The target surface covered by this 94-residue minibinder comprised a helix, several strands and the adjoining loops, with nonpolar side chains lying among charged ones. It belonged to a DUF4333 domain-containing protein from an unclassified Mycolicibacterium.

Target sequence: MAGCTVSVGGRVGAPAEIAPDVPHVPRAGLEKSIKEDLSAKAGVELKSVTCDGLLKGTVGATQRCVATGADGVSYGITVRTKSVTGTHVKFDITVDDEPIK

Starting binder sequence: SDSDIEFWLSENFFRRLRRNFSFREVVEIFVRLFRSASKKTARRILRKLEKLKRRVTDPRLRRLIRRIIREALNYLLKMDDDDDSEVYINDQDQ

Predicted structure:
């Protein structure tokens, strides 16, 4: 039972992601978009945003992310795909009830 | 008006509120405040709360302020659905 996979471009140490056949937002793009949205909409200074993976371009799909502020406090974030139009995915961002720390 | 609220936010202000209202009641007061405020005012209040949080010495008040900050964040994020970033559906290249 060998888990043979044909790799192109090498190995990724991040969450085991095989790009789905469906439209999606790559992890890095999602992290960037969330960081920009929080900065623009709420005016908060963020140090980083780290997501567990990509966001599927399917209405209702979700992804978990963590935003860390400049003061070192982390916020759990749930992202949900709201709509998909062409190459544009709109998503909602919700900050979870409790910080991770 | 809105400016007055921003200038009164201090540790003593929150201490007095907690003397008269429960944790949940104070949170609800601010949730209602955010819902009636303009986006600009809500952002100003959020910035004040963030600065205050860093200076507050009482951990109970800091937790309360942190909770209010989270409610403000969620409110502000929900107000502007149309500000979603354009994203790539496949591997993006320019």
């Amino acid at each position: 039972m060998a888990g043979c996979t044909v790799s192109v471009g090498g190995r990724v140490g991040a969450p085991a992601e095989i790009a789905p056949d469906v439209p999606h937002v790559p992890r890095a793009g999602l992290e960037k978009s969330i960081k920009e949205d929080l900065s623009a909409k709420a005016g908060v200074e963020l140090k980083s945003v780290t997501c567990d993976g990509l966001l599927k371009g399917t209405v209702g799909a979700t992804q978990r992310c963590v935003a860390t502020g400049a003061d070192g406090v982390s916020y759990g974030i749930t992202v949900r795909t709201k709509s998909v139009t062409g190459t544009h995915v709109k998503f909602d961002i919700t900050v979870d009830d409790e910080p991770i720390k | 008006s809105d400016s007055d609220i921003e200038f009164w936010l201090s540790e003593n202000f929150f201490r007095r509120l907690r003397r008269n209202f429960s944790f949940r009641e104070v949170v609800e007061i601010f949730v209602r405040l955010f819902r009636s405020a303009s986006k600009k005012t809500a952002r100003r209040i959020l910035r004040k709360l963030e600065k205050l949080k860093r200076r507050v010495t009482d951990p109970r008040l800091r937790r309360l302020i942190r909770r209010i900050i989270r409610e403000a964040l969620n409110y502000l994020l929900k107000m502007d659905d149309d500000d979603d970033s354009e994203v790539y559906i496949n591997d993006q290249d320019q």

All structures and outcomes here came from computer predictions assessed at the interface, and none was measured. Each candidate was made by changing the parent sequence, meaning the best binder so far.

Arg66 to Phe with Asp83 to Ala was predicted to favor binding. The starting binder had no reliable placement on the target. Now Phe66, in its fourth helix, lay against target Tyr75 and Pro99, while Ala83, in a loop, touched target Asp37, Phe91 and Ile93 and formed a backbone hydrogen bond with Phe91. Shedding charge plausibly suited these largely nonpolar partners, though neither change was tested alone. Both were kept.

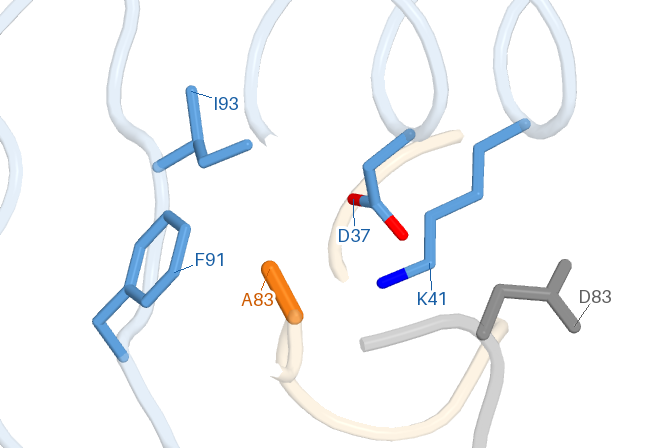
Asp83 to Ala near target Asp37, Phe91 and Ile93, with the old binder laid onto the new pose, the old side chain gray, the new one orange and target residues blue. Here and below, any dashes link polar atoms that lie close in one sampled model; the discussion ignores those that don't recur across predictions.

The modelled interaction between the target and the Arg70 to Trp variant suffered badly. From the fourth helix, arginine had rested against target Val95, Asp96 and Asp97; with tryptophan, the binder could no longer be placed reliably. The rigid double ring may have been too bulky there, and the change was dropped.

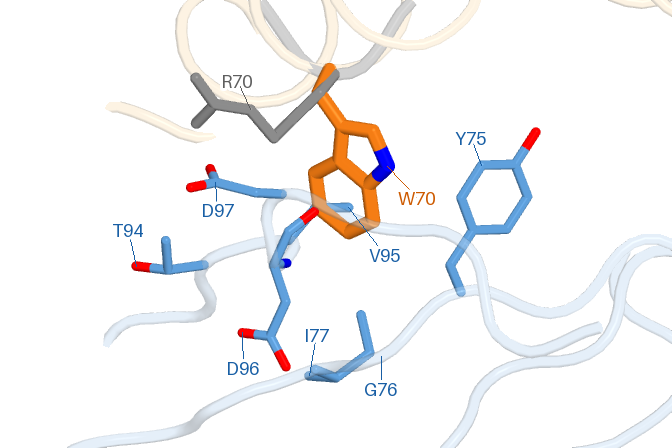
Arg70 to Trp, laid onto the earlier pose, near target Val95, Asp96 and Asp97.

I'd call Arg43 to Gln a predicted winner for binding. Both residues, in the third helix, hydrogen-bonded to the backbone of target Lys41 and touched Ala42, but glutamine also reached target Gly43. Elsewhere, binder Lys39 met target Lys41, while binder Glu50 lost a hydrogen bond to target Tyr75. A shorter, neutral side chain perhaps fitted the end of the target helix more closely. Gln43 was carried forward.

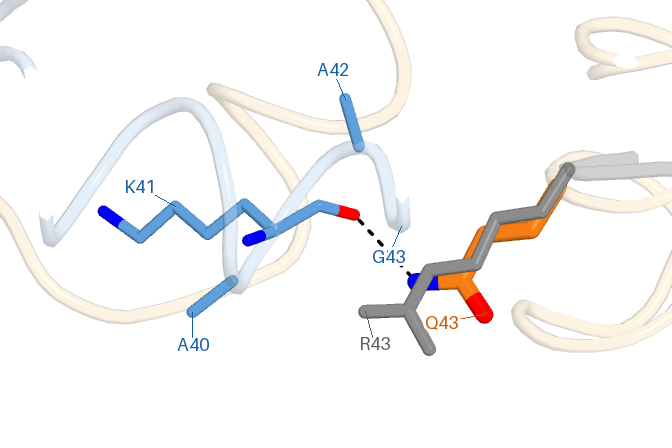
Arg43 to Gln beside target Lys41, Ala42 and Gly43.

Leu76 to Val seemed to hurt predicted binding. Either side chain touched target Ala42 from the fourth helix, so the contacts did not explain the loss. Valine's shorter reach or poorer fit to helical geometry might have mattered. Leucine stayed.

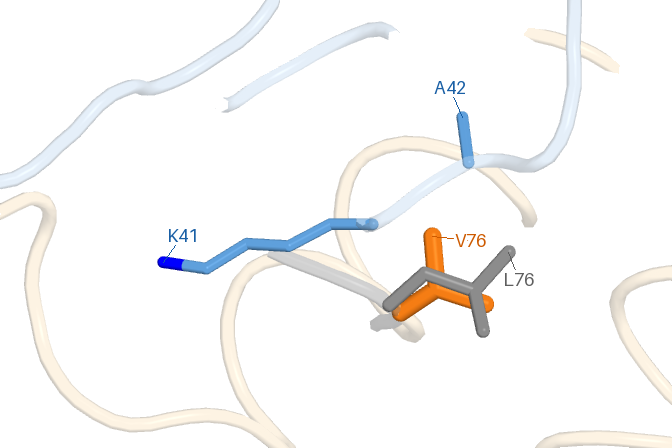
Leu76 to Val beside target Lys41 and Ala42.

With Phe66 to Ser and Tyr88 to Ser, the binder was predicted to bind less tightly. Position 66 lost its packing against target Tyr75. In the binder's strand, Tyr88 had made backbone hydrogen bonds with target His24 and touched Pro26, whereas serine only grazed target Thr87. The binder also shifted, rearranging other contacts. Removing two rings probably cost useful packing, but their shares could not be separated, and neither change was kept.

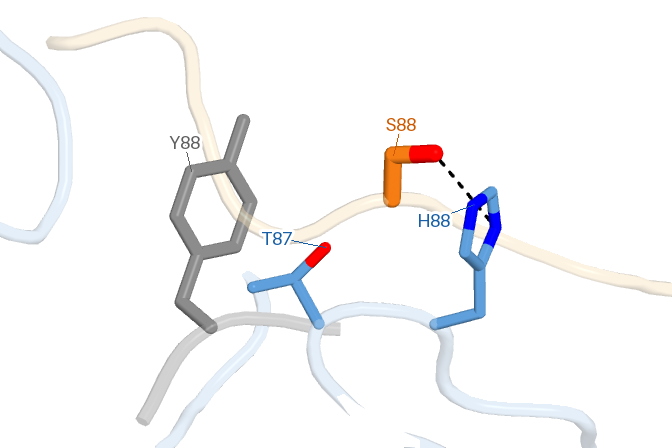
Tyr88 to Ser near target Thr87 and His88, with the old binder laid onto the new pose.

Gln43 to Tyr strongly disfavored binding in the model. Glutamine's contacts with target Lys41, Ala42 and Gly43 gave way to a complex too uncertain to interpret. Since arginine and glutamine had both been accommodated, this site seemed to prefer a flexible polar chain to a ring. The parent sequence stood.

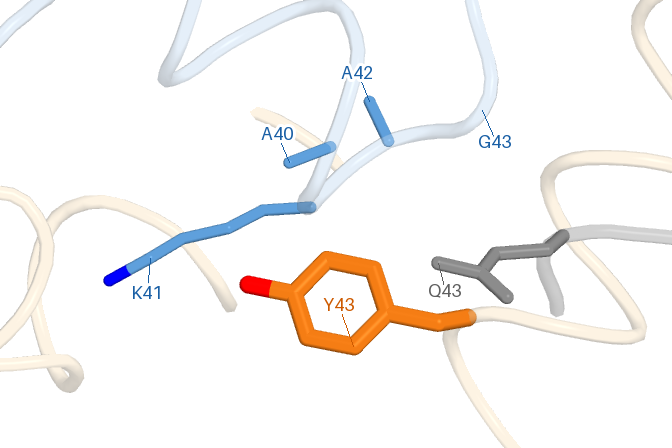
Gln43 to Tyr beside target Lys41, Ala42 and Gly43.

The computed interaction suffered in the candidate carrying Leu76 to Phe and Asp80 to Tyr. Phe76 reached target Lys41 as well as Ala42, and Tyr80, in the loop, added a backbone hydrogen bond to that lysine. However, binder Leu77, Asp82 and Asp84 lost contacts with target Lys41, Phe91 and His88, respectively. The larger residues may have gained their contacts at their neighbors' expense, and both were discarded.

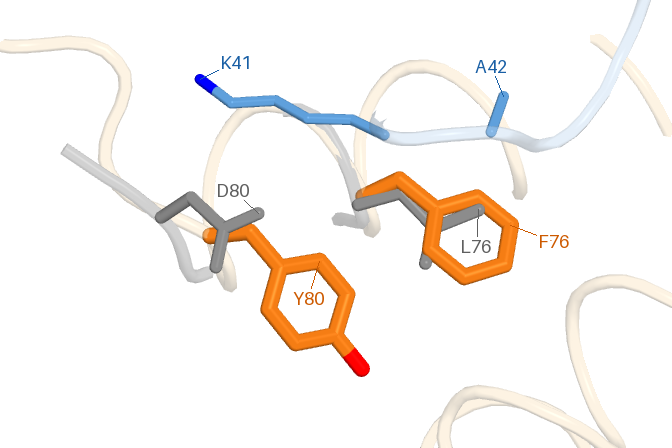
Leu76 to Phe and Asp80 to Tyr beside target Lys41 and Ala42.

I'd call Asn90 to His neutral for predicted binding. This loop asparagine had only brushed target His24, and histidine found no consistent partner. Binder Ala83 lost contact with target Ile93, and binder Asp84 lost a salt bridge to target Lys90, without evident cost. The change was not adopted.

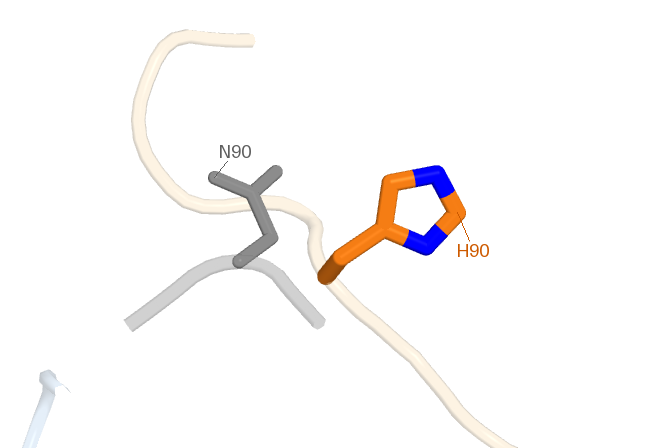
Asn90 to His, with the old binder laid onto the new pose.

Lys39 to Arg with Arg70 to Ser seemed to help modelled binding. In the third helix, position 39 went from packing against target Lys41 to hydrogen-bonding with its backbone. Ser70 exchanged arginine's contacts along target Val95 to Asp97 for a hydrogen bond to the Asp96 backbone. Binder Arg63 gained a salt bridge to target Glu98, and binder Phe66 reached target Asp97 and Glu98. The small serine may have let its helix settle closer, although its effect was not isolated. Both changes entered the parent sequence.

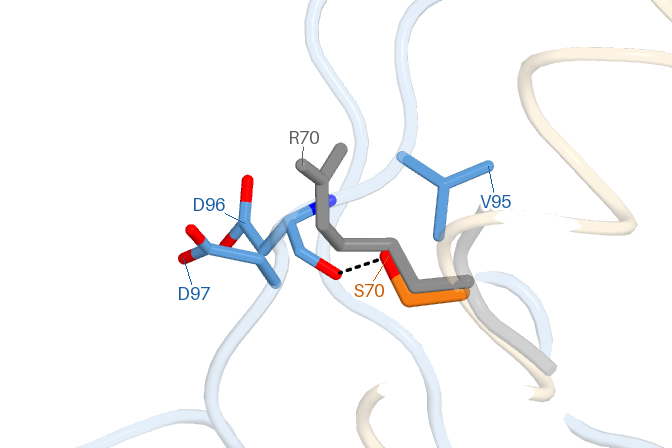
Arg70 to Ser beside target Val95, Asp96 and Asp97.

With Glu50 to Ile, the binder was expected to bind more tightly. Glutamate, in the third helix, had only skimmed target Val44 and Tyr75, whereas isoleucine packed against target Asp71. Removing a negative charge near that aspartate was one plausible reason for the gain. Ile50 was kept.

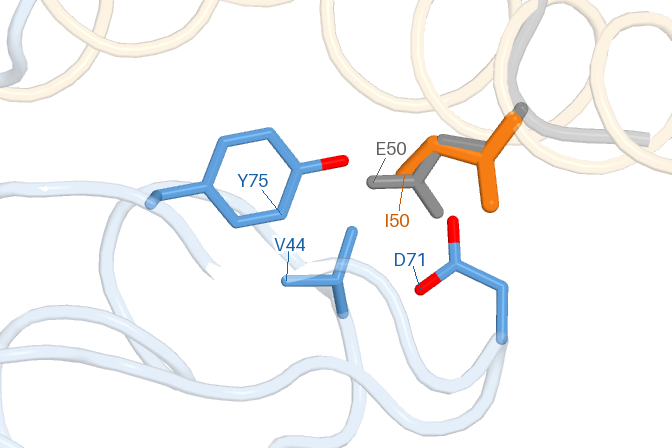
Glu50 to Ile among target Val44, Asp71 and Tyr75.

Together, Ser70 to Ala, Ala83 to Asp, Ser85 to Asn and Ile89 to Ser had a neutral influence on predicted binding. Ala70 traded a hydrogen bond for packing against target Asp97, and position 83 lost its backbone bond to target Lys41. Asn85 gave up target Asp37, and Ser89 gave up target Val89, but they kept their backbone pairing with target Phe91 and Thr87, respectively, and added hydrogen bonds there. That pairing perhaps cushioned the losses. None of the changes was retained.

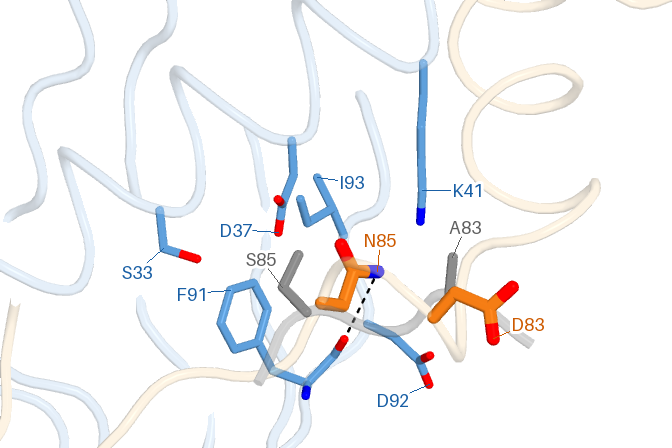
Ser85 to Asn and Ala83 to Asp near target Asp37, Lys41 and Phe91.

The modelled interaction was essentially unaffected by Arg67 to Asn with Val87 to Trp. In the fourth helix, Asn67 replaced packing against target Asp97 with a hydrogen bond to its backbone. In the strand, Trp87 left target Phe91 for Pro26 and Gly29 while still pairing with target Val89. These exchanges may have balanced out, and the parent sequence stood.

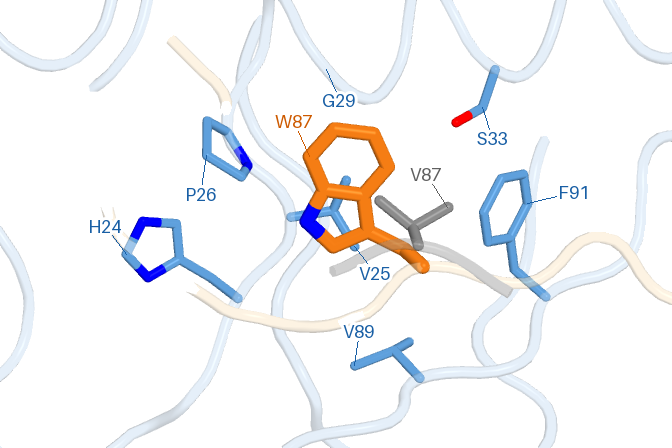
Val87 to Trp among target Val25, Pro26, Gly29, Val89 and Phe91.

I'd call Leu73 to Phe with Leu77 to His, both in the fourth helix, neutral for computed binding. Phe73 kept leucine's contacts with target Tyr75 and Val95 and added Leu38, Ala42 and Val44. His77 lost packing against target Leu38 and Lys41 but hydrogen-bonded to Asp37 and the Ile93 backbone. A gain at one position could have masked a loss at the other. The pair was set aside.

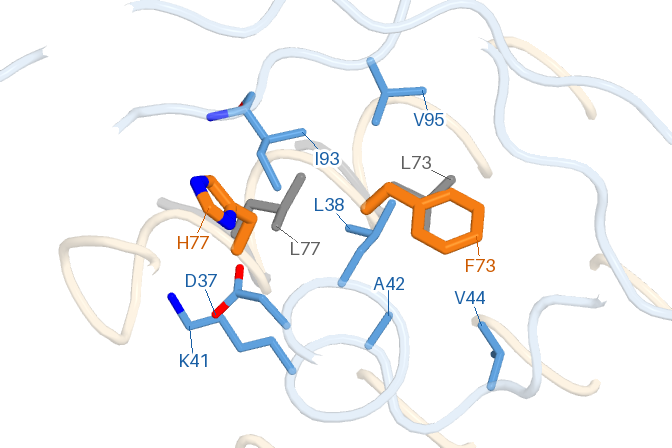
Leu73 to Phe and Leu77 to His near target Asp37, Leu38, Ala42, Ile93 and Val95.

Leu73 to Phe, Lys78 to Arg, Asp84 to Leu and Ile89 to Met together seemed to help predicted binding. Phe73 again broadened its nonpolar contacts. Where Lys78 had lacked a stable partner, arginine formed a salt bridge with target Asp92 and hydrogen bonds to Thr94 and the Ile93 backbone. In the loops flanking the binder's strand, Leu84 traded a salt bridge with target Lys82 for packing against Lys82, Lys90, Phe91 and Asp92, and Met89 added target Gly57 and Val84 to isoleucine's contacts. Fuller coverage probably contributed, but no single change could claim the credit. All four were kept.

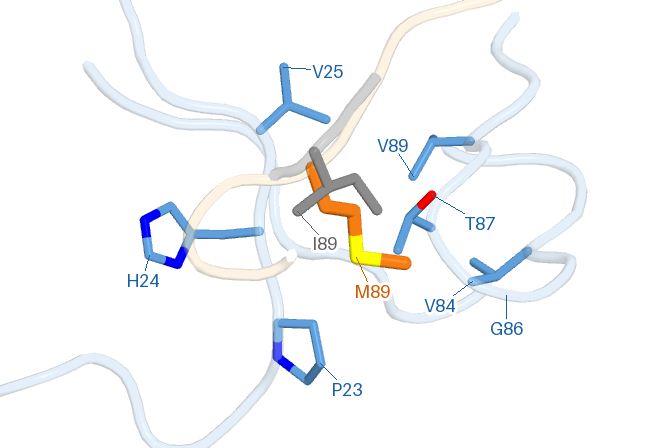
Ile89 to Met among target Pro23, His24, Val84, Thr87 and Val89.

With Val87 to Phe, the binder was predicted to bind about as tightly. Much like tryptophan, the ring reached target Pro26 and Gly29 and preserved the backbone pairing, while giving up packing against target Ser33, Val89 and Phe91. Extra bulk apparently just moved the contacts, and valine stayed.

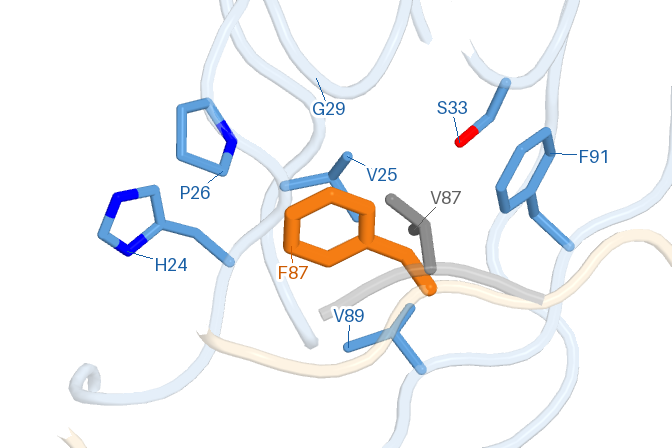
Val87 to Phe among target Val25, Pro26, Gly29, Ser33 and Phe91.

Glu86 to Asp, in the binder's strand, had a neutral influence on modelled binding. Glutamate had touched target Lys90 and bonded through its backbone to target Ser33; aspartate instead touched and hydrogen-bonded to target His88. It looked like an even trade and was not carried forward.

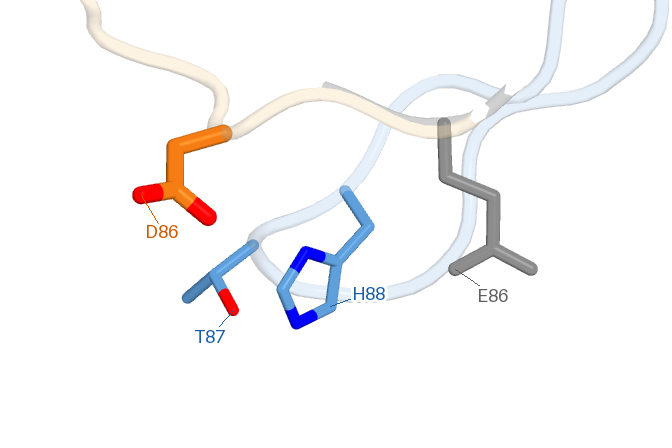
Glu86 to Asp near target Thr87 and His88, with the old binder laid onto the new pose.

The best design was therefore the candidate that added Phe73, Arg78, Leu84 and Met89 to the previously retained Arg39, Gln43, Ile50, Phe66, Ser70 and Ala83. Its predicted binding was far better than that of the starting binder, and its interface was modelled with confidence.

Final binder sequence: SDSDIEFWLSENFFRRLRRNFSFREVVEIFVRLFRSASRKTAQRILRKLIKLKRRVTDPRLRRLIFRIISEAFNYLLRMDDDALSEVYMNDQDQ

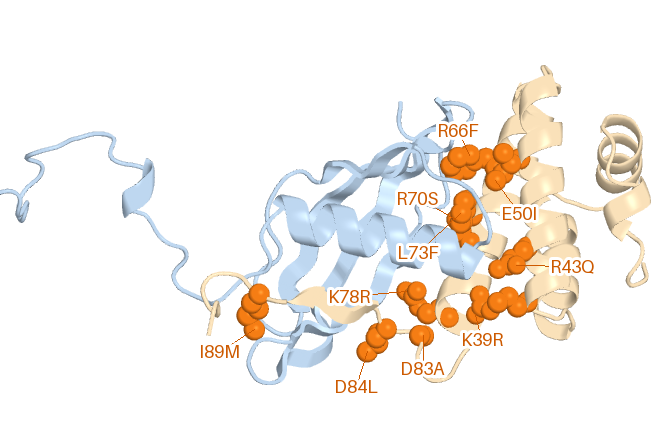
The final complex, with the target pale blue, the binder pale orange and side chains that differ from the start shown as orange spheres.

Overall, the predictions favored a binder that laid nonpolar helix side chains across target Leu38, Ala42, Val44, Tyr75, Ile93 and Val95, using phenylalanine at binder positions 66 and 73 and leucine at 46, 76 and 77. Around these, they favored binder Arg39 and Gln43 bonding to the backbone of the target helix, a small residue at 70, isoleucine over glutamate at 50, and Arg78 facing target Asp92. Binder positions 85, 87 and 89 paired with the target's backbone and tolerated varied side chains, while Leu84 and Met89 supplied broad packing. Several of these preferences rested on changes made in groups. The things to avoid, by the same predictions, were large rings at binder positions 43 and 70, valine at 76, rings at 76 and 80 together, and the joint loss of the rings at 66 and 88.